Side-chain replacements in a nanobody against sporulation initiation phosphotransferase F

The starting design is a 118-residue nanobody that sits against its target, sporulation initiation phosphotransferase F from Bacteroidota, using its framework and all three CDR loops. The structures and binding effects described here are computed predictions, not measurements.

Target sequence: MPKIKILYIDDEDINLRLFKINLEKKYQIFTAQNGVQGLEILAQESDIQIVVSDMRMPYMNGEEFISKAKEIYPNIVYYILSGFDITDKIQEFIEKGTIKKHFRKPFNLKEIGLELEKAVSH

Starting nanobody: EVQLVESGGRLVRTGGSLRLSCAASGSVSRISVIGWFRQAPGKEREVVALILKKVGRTWHADFVKGRFTISRDNAKNTVYLQMNSLKPEDTAVYYCAATVIGKLRIYWGQGTQVTVSS

The two are predicted to dock like this:
């Protein structure tokens, strides 16, 4: 079976490398440094099932990216990864079902791994 | 390579209209995402509107929805931003930008200044 495709968006290269290194054994990981690159990857890779987006990114934040991407790709499961600052907007996104869950930085890769397993089981 | 040249920025009054143009040249058939960004003084550059060529969709930022419309003329390799109901907070340098299939970079134009006065 081919690996499940995941897109991770973060403007910091070290975060991209850490996410990929820890998850690439099980998943096919695509990375982007901003939402415009993220949109390009989604257009090129038709069977991405999961998007994890950092909250702070150049040109468009994670909230804006996911809101717009979901209009185009409603069947993808979306997650936001942020620091310790949780906004009212993140809570609204969870309540509306725009994102499935919010994750905190620094990465808890065990928590992320368990949630991704749950997401792909459906 | 792709080159992008913006034009049409000028001073306009609040409530006015303006059309920006972006002429694309070079490897234009390989453009994947093309559109408009803006950067106001002291602020970070932000997306205004995009054309997603492969999926055939346009995308407008929420803060301009209903006032700005992106469009294209494929015969001229030109992308437009029609800007209506302009407000002082729309004052910024507007940049045309594109991505190219197989490249991991954003190609930027030089920018065109839009100033909206009271």
């Amino acid at each position: 079976m081919p690996k499940i495709k995941i897109l991770y968006i973060d403007d910091e290269d070290i975060n991209l490398r850490l996410f990929k290194i820890n998850l690439e054994k099980k998943y096919q990981i695509f990375t982007a440094q901003n939402g415009v690159q993220g949109l390009e990857i989604l257009a090129q890779e038709s069977d991405i099932q999961i998007v994890v987006s950092d909250m702070r990114m150049p040109y468009m934040n994670g909230e804006e990216f996911i809101s717009k991407a979901k209009e185009i790709y409603p069947n993808i499961v979306y997650y936001i990864l942020s620091g310790f600052d949780i906004t009212d907007k993140i809570q609204e996104f969870i309540e509306k079902g725009t994102i499935k869950k919010h994750f905190r930085k620094p990465f808890n890769l065990k928590e992320i791994g368990l949630e991704l397993e749950k997401a792909v089981s459906h | 390579e792709v080159q992008l040249v913006e034009s049409g920025g000028r001073l306009v009054r609040t409530g006015g209209s303006l059309r920006l143009s972006c002429a694309a040249s070079g490897s234009v058939s390989r453009i994947s995402v093309i559109g408009w960004f803006r950067q106001a003084p002291g602020k970070e550059r932000e997306v205004v509107a995009l054309i997603l060529k492969k999926v055939g969709r346009t995308w407008h930022a929420d803060f301009v929805k209903g006032r700005f419309t992106i469009s294209r003329d494929n015969a001229k390799n030109t992308v437009y931003l029609q800007m209506n109901s302009l407000k002082p907070e729309d004052t910024a340098v507007y940049y045309c930008a594109a991505t190219v299939i197989g490249k991991l970079r954003i190609y930027w134009g030089q920018g065109t200044q839009v100033t909206v006065s009271s």

Numbering runs sequentially along each chain. The binder's Phe37, Arg45, Ile106 and Trp108 gather around target loop residue Tyr59, whose backbone hydrogen-bonds to that of binder Val47. The CDRs meet a target helix bearing Val36, Leu39, Glu40 and Ala43. Binder Trp59 rests on target Met60 and Lys68, and binder Asp62 forms a salt bridge with that lysine.

Binder Lys54, in CDR2, lies against target Ala43. True or false: Lys54→Tyr would cost the nanobody some binding? True, predicted binding falls. The tyrosine only grazes target Ala43 and Gln44, so a rigid ring may follow this surface less well than a flexible lysine.

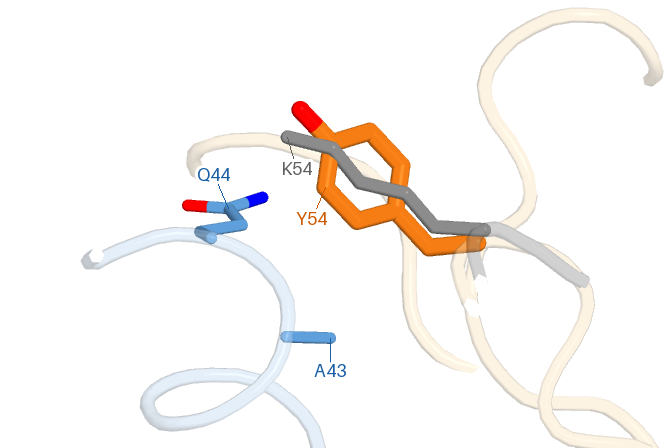
Lys54→Tyr beside target Ala43 and Gln44, with the old side chain gray, the new one orange and target residues blue. Only one of the repeated predictions is pictured each time, with dashes for its possible hydrogen bonds; the text goes by what most predictions agree on, which may be fewer bonds.

Binder Leu50, also in CDR2, lightly touches target Leu39 and Met60. Does Leu50→Trp damage binding? It does; predicted binding suffers badly. The variant cannot be placed reliably on the target, so its contacts are unknown, but the bulky indole probably lacks room.

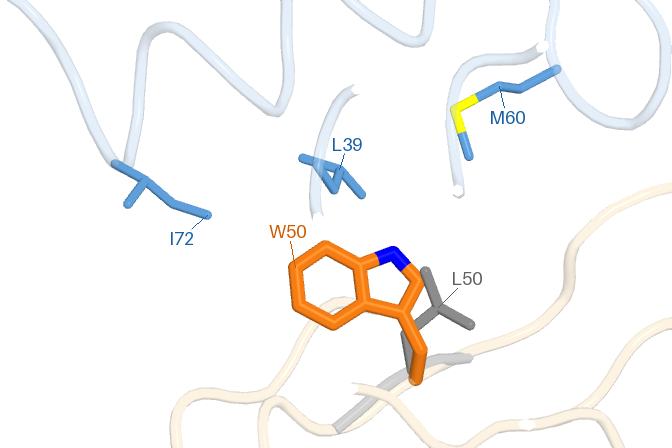
Leu50→Trp, overlaid on the earlier pose, with target Leu39, Met60 and Ile72.

Binder Val55 in CDR2 brushes target Ala43 and Tyr73. What is Val55→Phe likely to do to binding? Diminish it, by the prediction. The ring settles against Ala43, and binder Arg57 gains contact with target Ile72, so the contacts do not explain the loss.

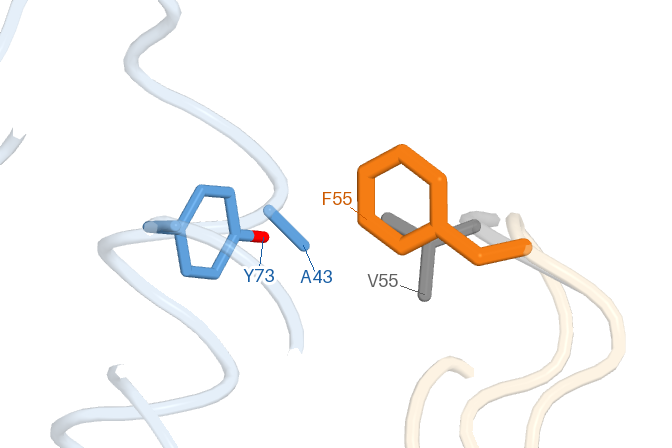
Val55→Phe with target Ala43 and Tyr73.

The next round returns to binder Lys54, against target Ala43. Would the Lys54→Trp variant be a stronger or a weaker candidate? Weaker, the prediction suggests, although tryptophan keeps that contact. With both aromatic replacements falling short, lysine's flexibility or positive charge may matter here.

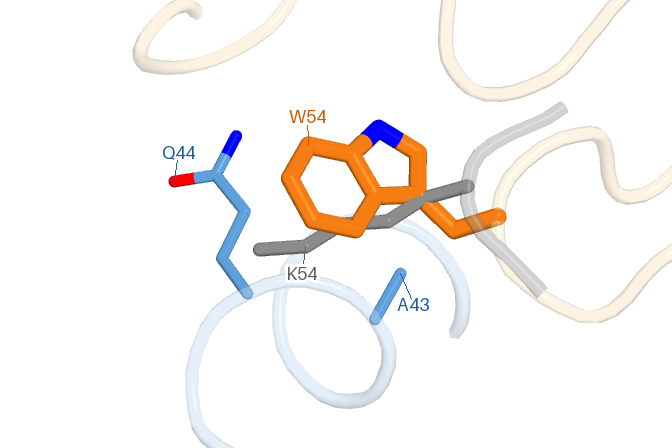
Lys54→Trp with target Ala43 and Gln44.

Binder Ile106, in CDR3, rests on target Val36 and Tyr59. Is binding preserved, improved or reduced following Ile106→Leu? Predicted binding improves, and this becomes the best design so far. Leucine keeps both partners, while binder Val33 now also meets Val36. Moving the side chain's branch away from the backbone may let this hydrophobic cluster fit more closely.

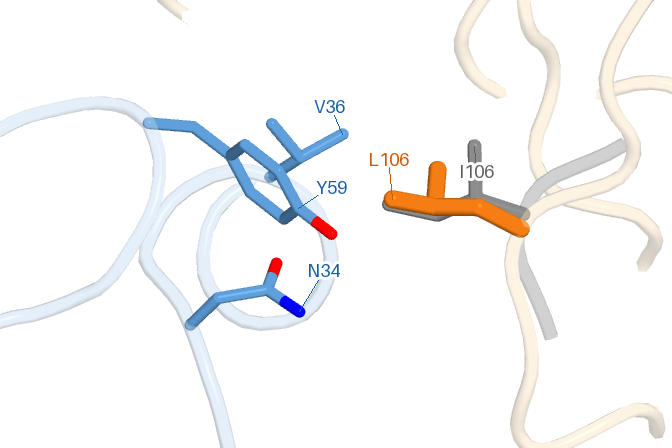
Ile106→Leu with target Asn34, Val36 and Tyr59.

Binder Ile101 in CDR3 only skims target Glu40 and Gln44. If the Ile101→Gly variant were made, would it lose grip? Yes, its modelled grip loosens sharply, and no dependable bound arrangement emerges. Glycine removes the side chain and frees the backbone, so isoleucine may be supporting the loop's shape.

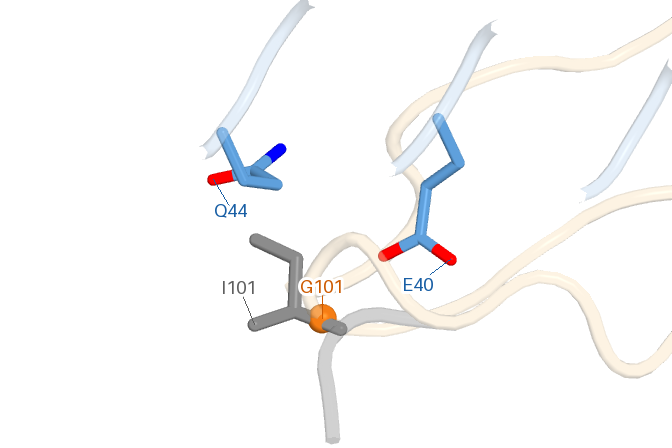
Ile101→Gly, overlaid on the earlier pose, with target Glu40 and Gln44.

In the best design so far, CDR1's Ser32 touches target Glu40 and hydrogen-bonds to target Gln44. True or false: Ser32→His would cost some binding? True, computed binding drops. Histidine lies against Glu40 and hydrogen-bonds to it instead of Gln44. The larger ring may be awkward so near the helix.

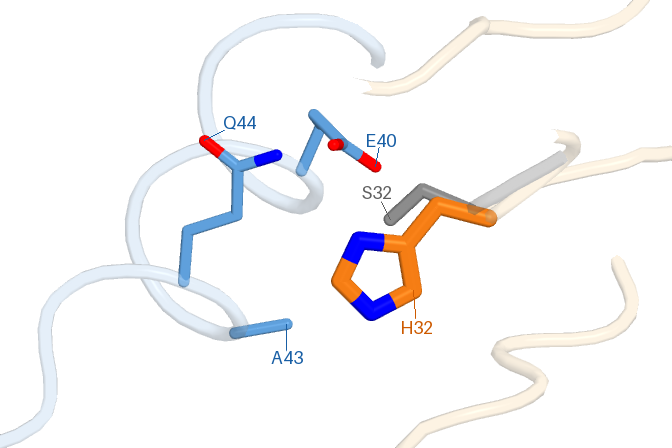
Ser32→His with target Glu40, Ala43 and Gln44.

Binder Leu104, in CDR3, now makes only glancing contact with target Gln37. Does Leu104→Asp damage binding? It doesn't; predicted binding improves, and Asp104 joins Leu106 in the best design so far. Aspartate touches Gln37 just as lightly, so contacts do not account for the gain. Perhaps a large hydrophobic group is unhelpful where it has so little target surface to cover.

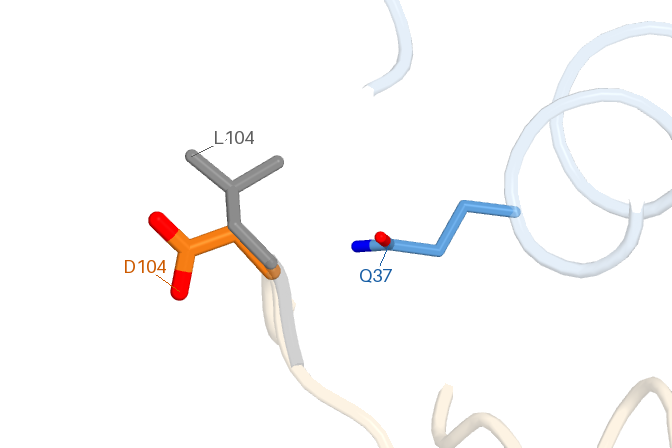
Leu104→Asp with target Gln37.

Binder Leu52 in CDR2 nestles against target Leu39. What is Leu52→Met likely to do to binding? It is predicted to diminish it. Methionine keeps Leu39 and also reaches target Ile72, but the added contact may not repay the cost of ordering a more flexible chain.

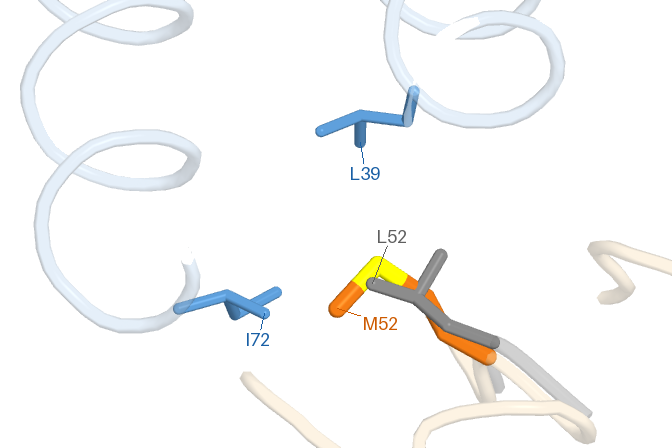
Leu52→Met with target Leu39 and Ile72.

This round revisits binder Ile101, at the fringe of target Glu40 and Gln44. Would the Ile101→Leu variant be a stronger or a weaker candidate? Neither; it is predicted to be about equivalent, and isoleucine stays. Leucine meets Gln44 more fully while binder Thr99 loses its contact with Glu40, changes that may cancel.

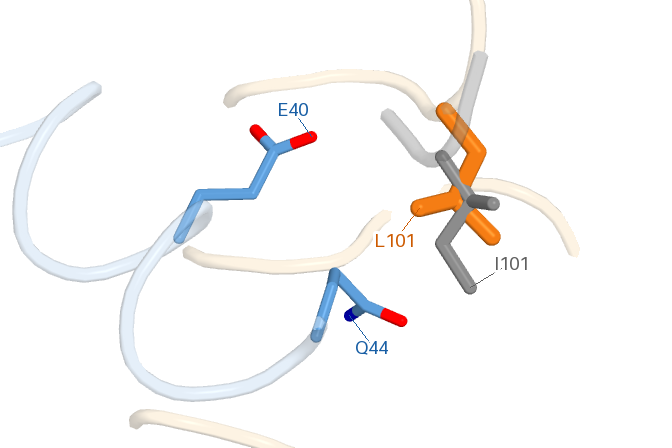
Ile101→Leu with target Glu40 and Gln44.

Binder Ile101 therefore still skims target Glu40 and Gln44. Is binding preserved, improved or reduced following Ile101→Asn? Reduced, in the prediction. Asparagine hydrogen-bonds to Gln44, but binder Ser32 loses its own bond to that residue. Together with glycine and leucine, this suggests that the position benefits from hydrophobic bulk.

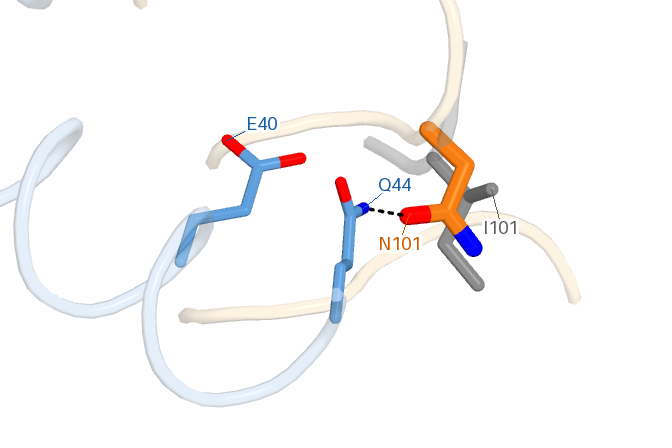
Ile101→Asn with target Glu40 and Gln44.

Binder Asp104 just reaches target Gln37. If the Asp104→Gly variant were made, would it lose grip? No, its expected grip stays about the same, and aspartate is kept. Glycine also grazes Gln37, which suggests that the earlier gain comes from removing leucine more than from adding a charge.

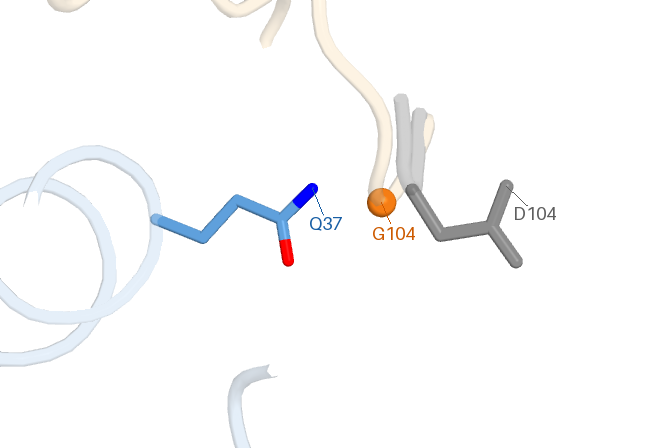
Asp104→Gly with target Gln37.

Binder Leu106 sits on target Val36 and Tyr59. True or false: Leu106→Ile, now alongside Asp104, would cost some binding? True, modelled binding weakens. Isoleucine keeps both partners, but binder Val33 loses Val36. This mirrors the earlier round and supports the idea that leucine helps a neighbor fit.

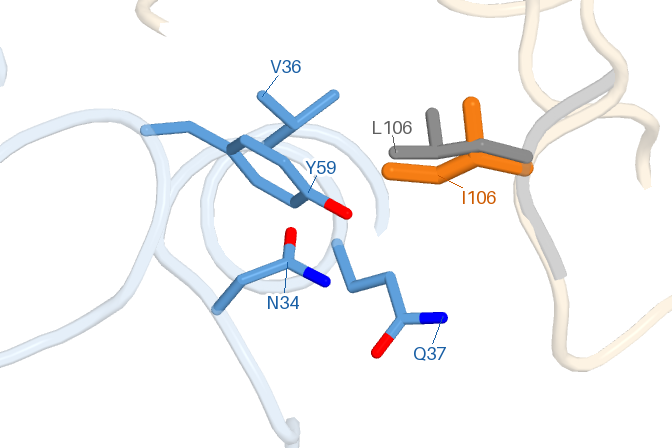
Leu106→Ile with target Asn34, Val36, Gln37 and Tyr59.

Binder Ser32 still contacts target Glu40 and hydrogen-bonds to target Gln44. Does Ser32→Ala damage binding? It doesn't; predicted binding is roughly stable, and serine remains. Alanine keeps the Glu40 contact without the hydrogen bond. Given the histidine result, small size seems more important here than the hydroxyl.

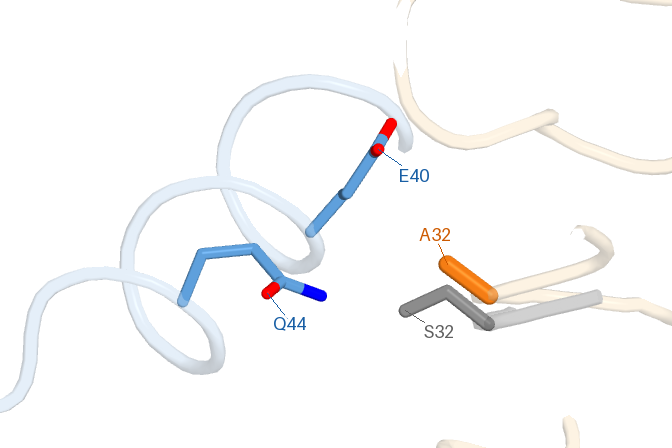
Ser32→Ala with target Glu40 and Gln44.

Binder Leu52 lies against target Leu39. What is Leu52→Glu likely to do to binding? Diminish it greatly, according to the prediction, which offers no trustworthy placement on the target. A carboxylate probably pays heavily for shedding water beside a hydrophobic patch.

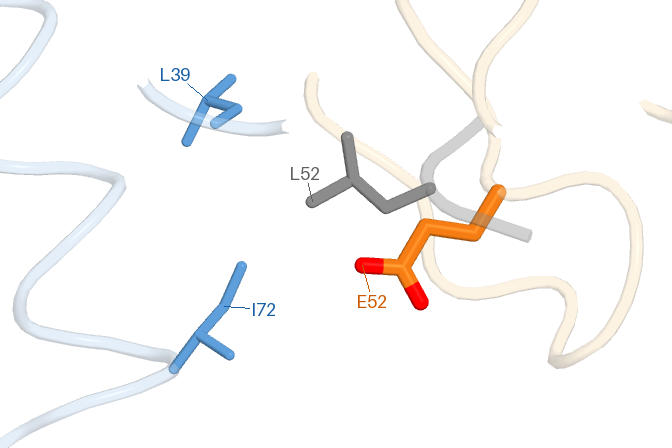
Leu52→Glu, overlaid on the earlier pose, with target Leu39 and Ile72.

Binder Leu50 now brushes target Val36, Leu39 and Met60. Would the Leu50→Tyr variant be a stronger or a weaker candidate? Far weaker, the prediction says, and how it would sit is uncertain. As with tryptophan, the ring is probably too large: light contact need not mean spare room.

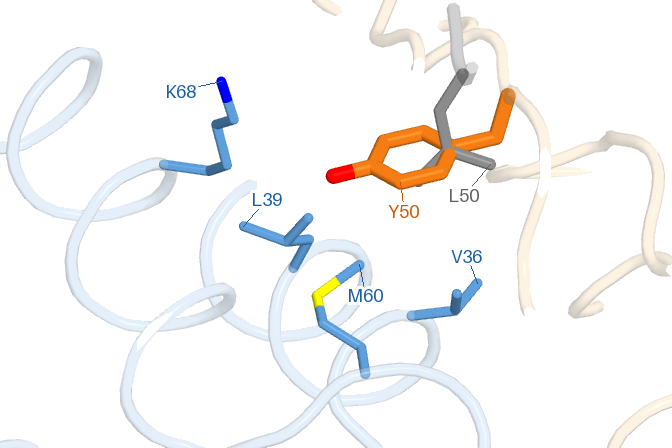
Leu50→Tyr with target Val36, Leu39, Met60 and Lys68.

The best design overall carries Ile106→Leu and Leu104→Asp. Its predicted binding is far better than that of the start, with moderate confidence in the modelled interface.

Final nanobody: EVQLVESGGRLVRTGGSLRLSCAASGSVSRISVIGWFRQAPGKEREVVALILKKVGRTWHADFVKGRFTISRDNAKNTVYLQMNSLKPEDTAVYYCAATVIGKDRLYWGQGTQVTVSS

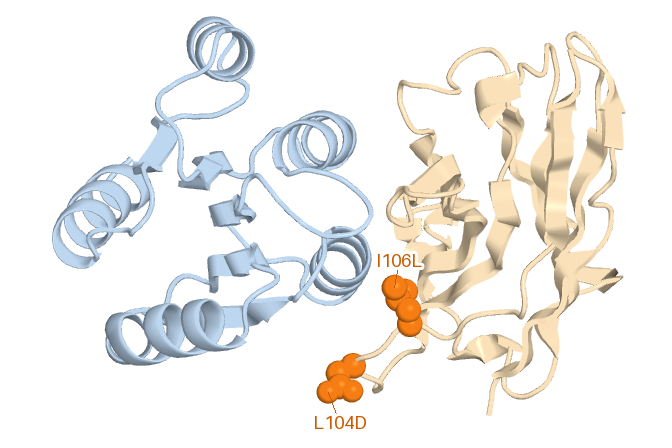
The final complex, with the target pale blue, the binder pale orange and the Asp104 and Leu106 side chains as orange spheres.

The predictions favor a binder that covers target Val36, Tyr59 and Met60 with mostly hydrophobic side chains, here Val33, Phe37, Val47, Trp59, Leu106 and Trp108. Binder Val47 adds a backbone hydrogen bond to target Tyr59, and binder Asp62 pairs with target Lys68. Of these binder positions only 106 is varied, and there leucine is preferred to isoleucine.

Elsewhere on the binder, the predictions favor leucine at 50 and 52, lysine at 54, valine at 55, a small residue at 32, isoleucine or leucine at 101, and aspartate or glycine over leucine at 104. They weigh most heavily against aromatics at 50, glutamate at 52 and glycine at 101. They also disfavor the rings tried at 32, 54 and 55, methionine at 52 and asparagine at 101, even where these add a contact.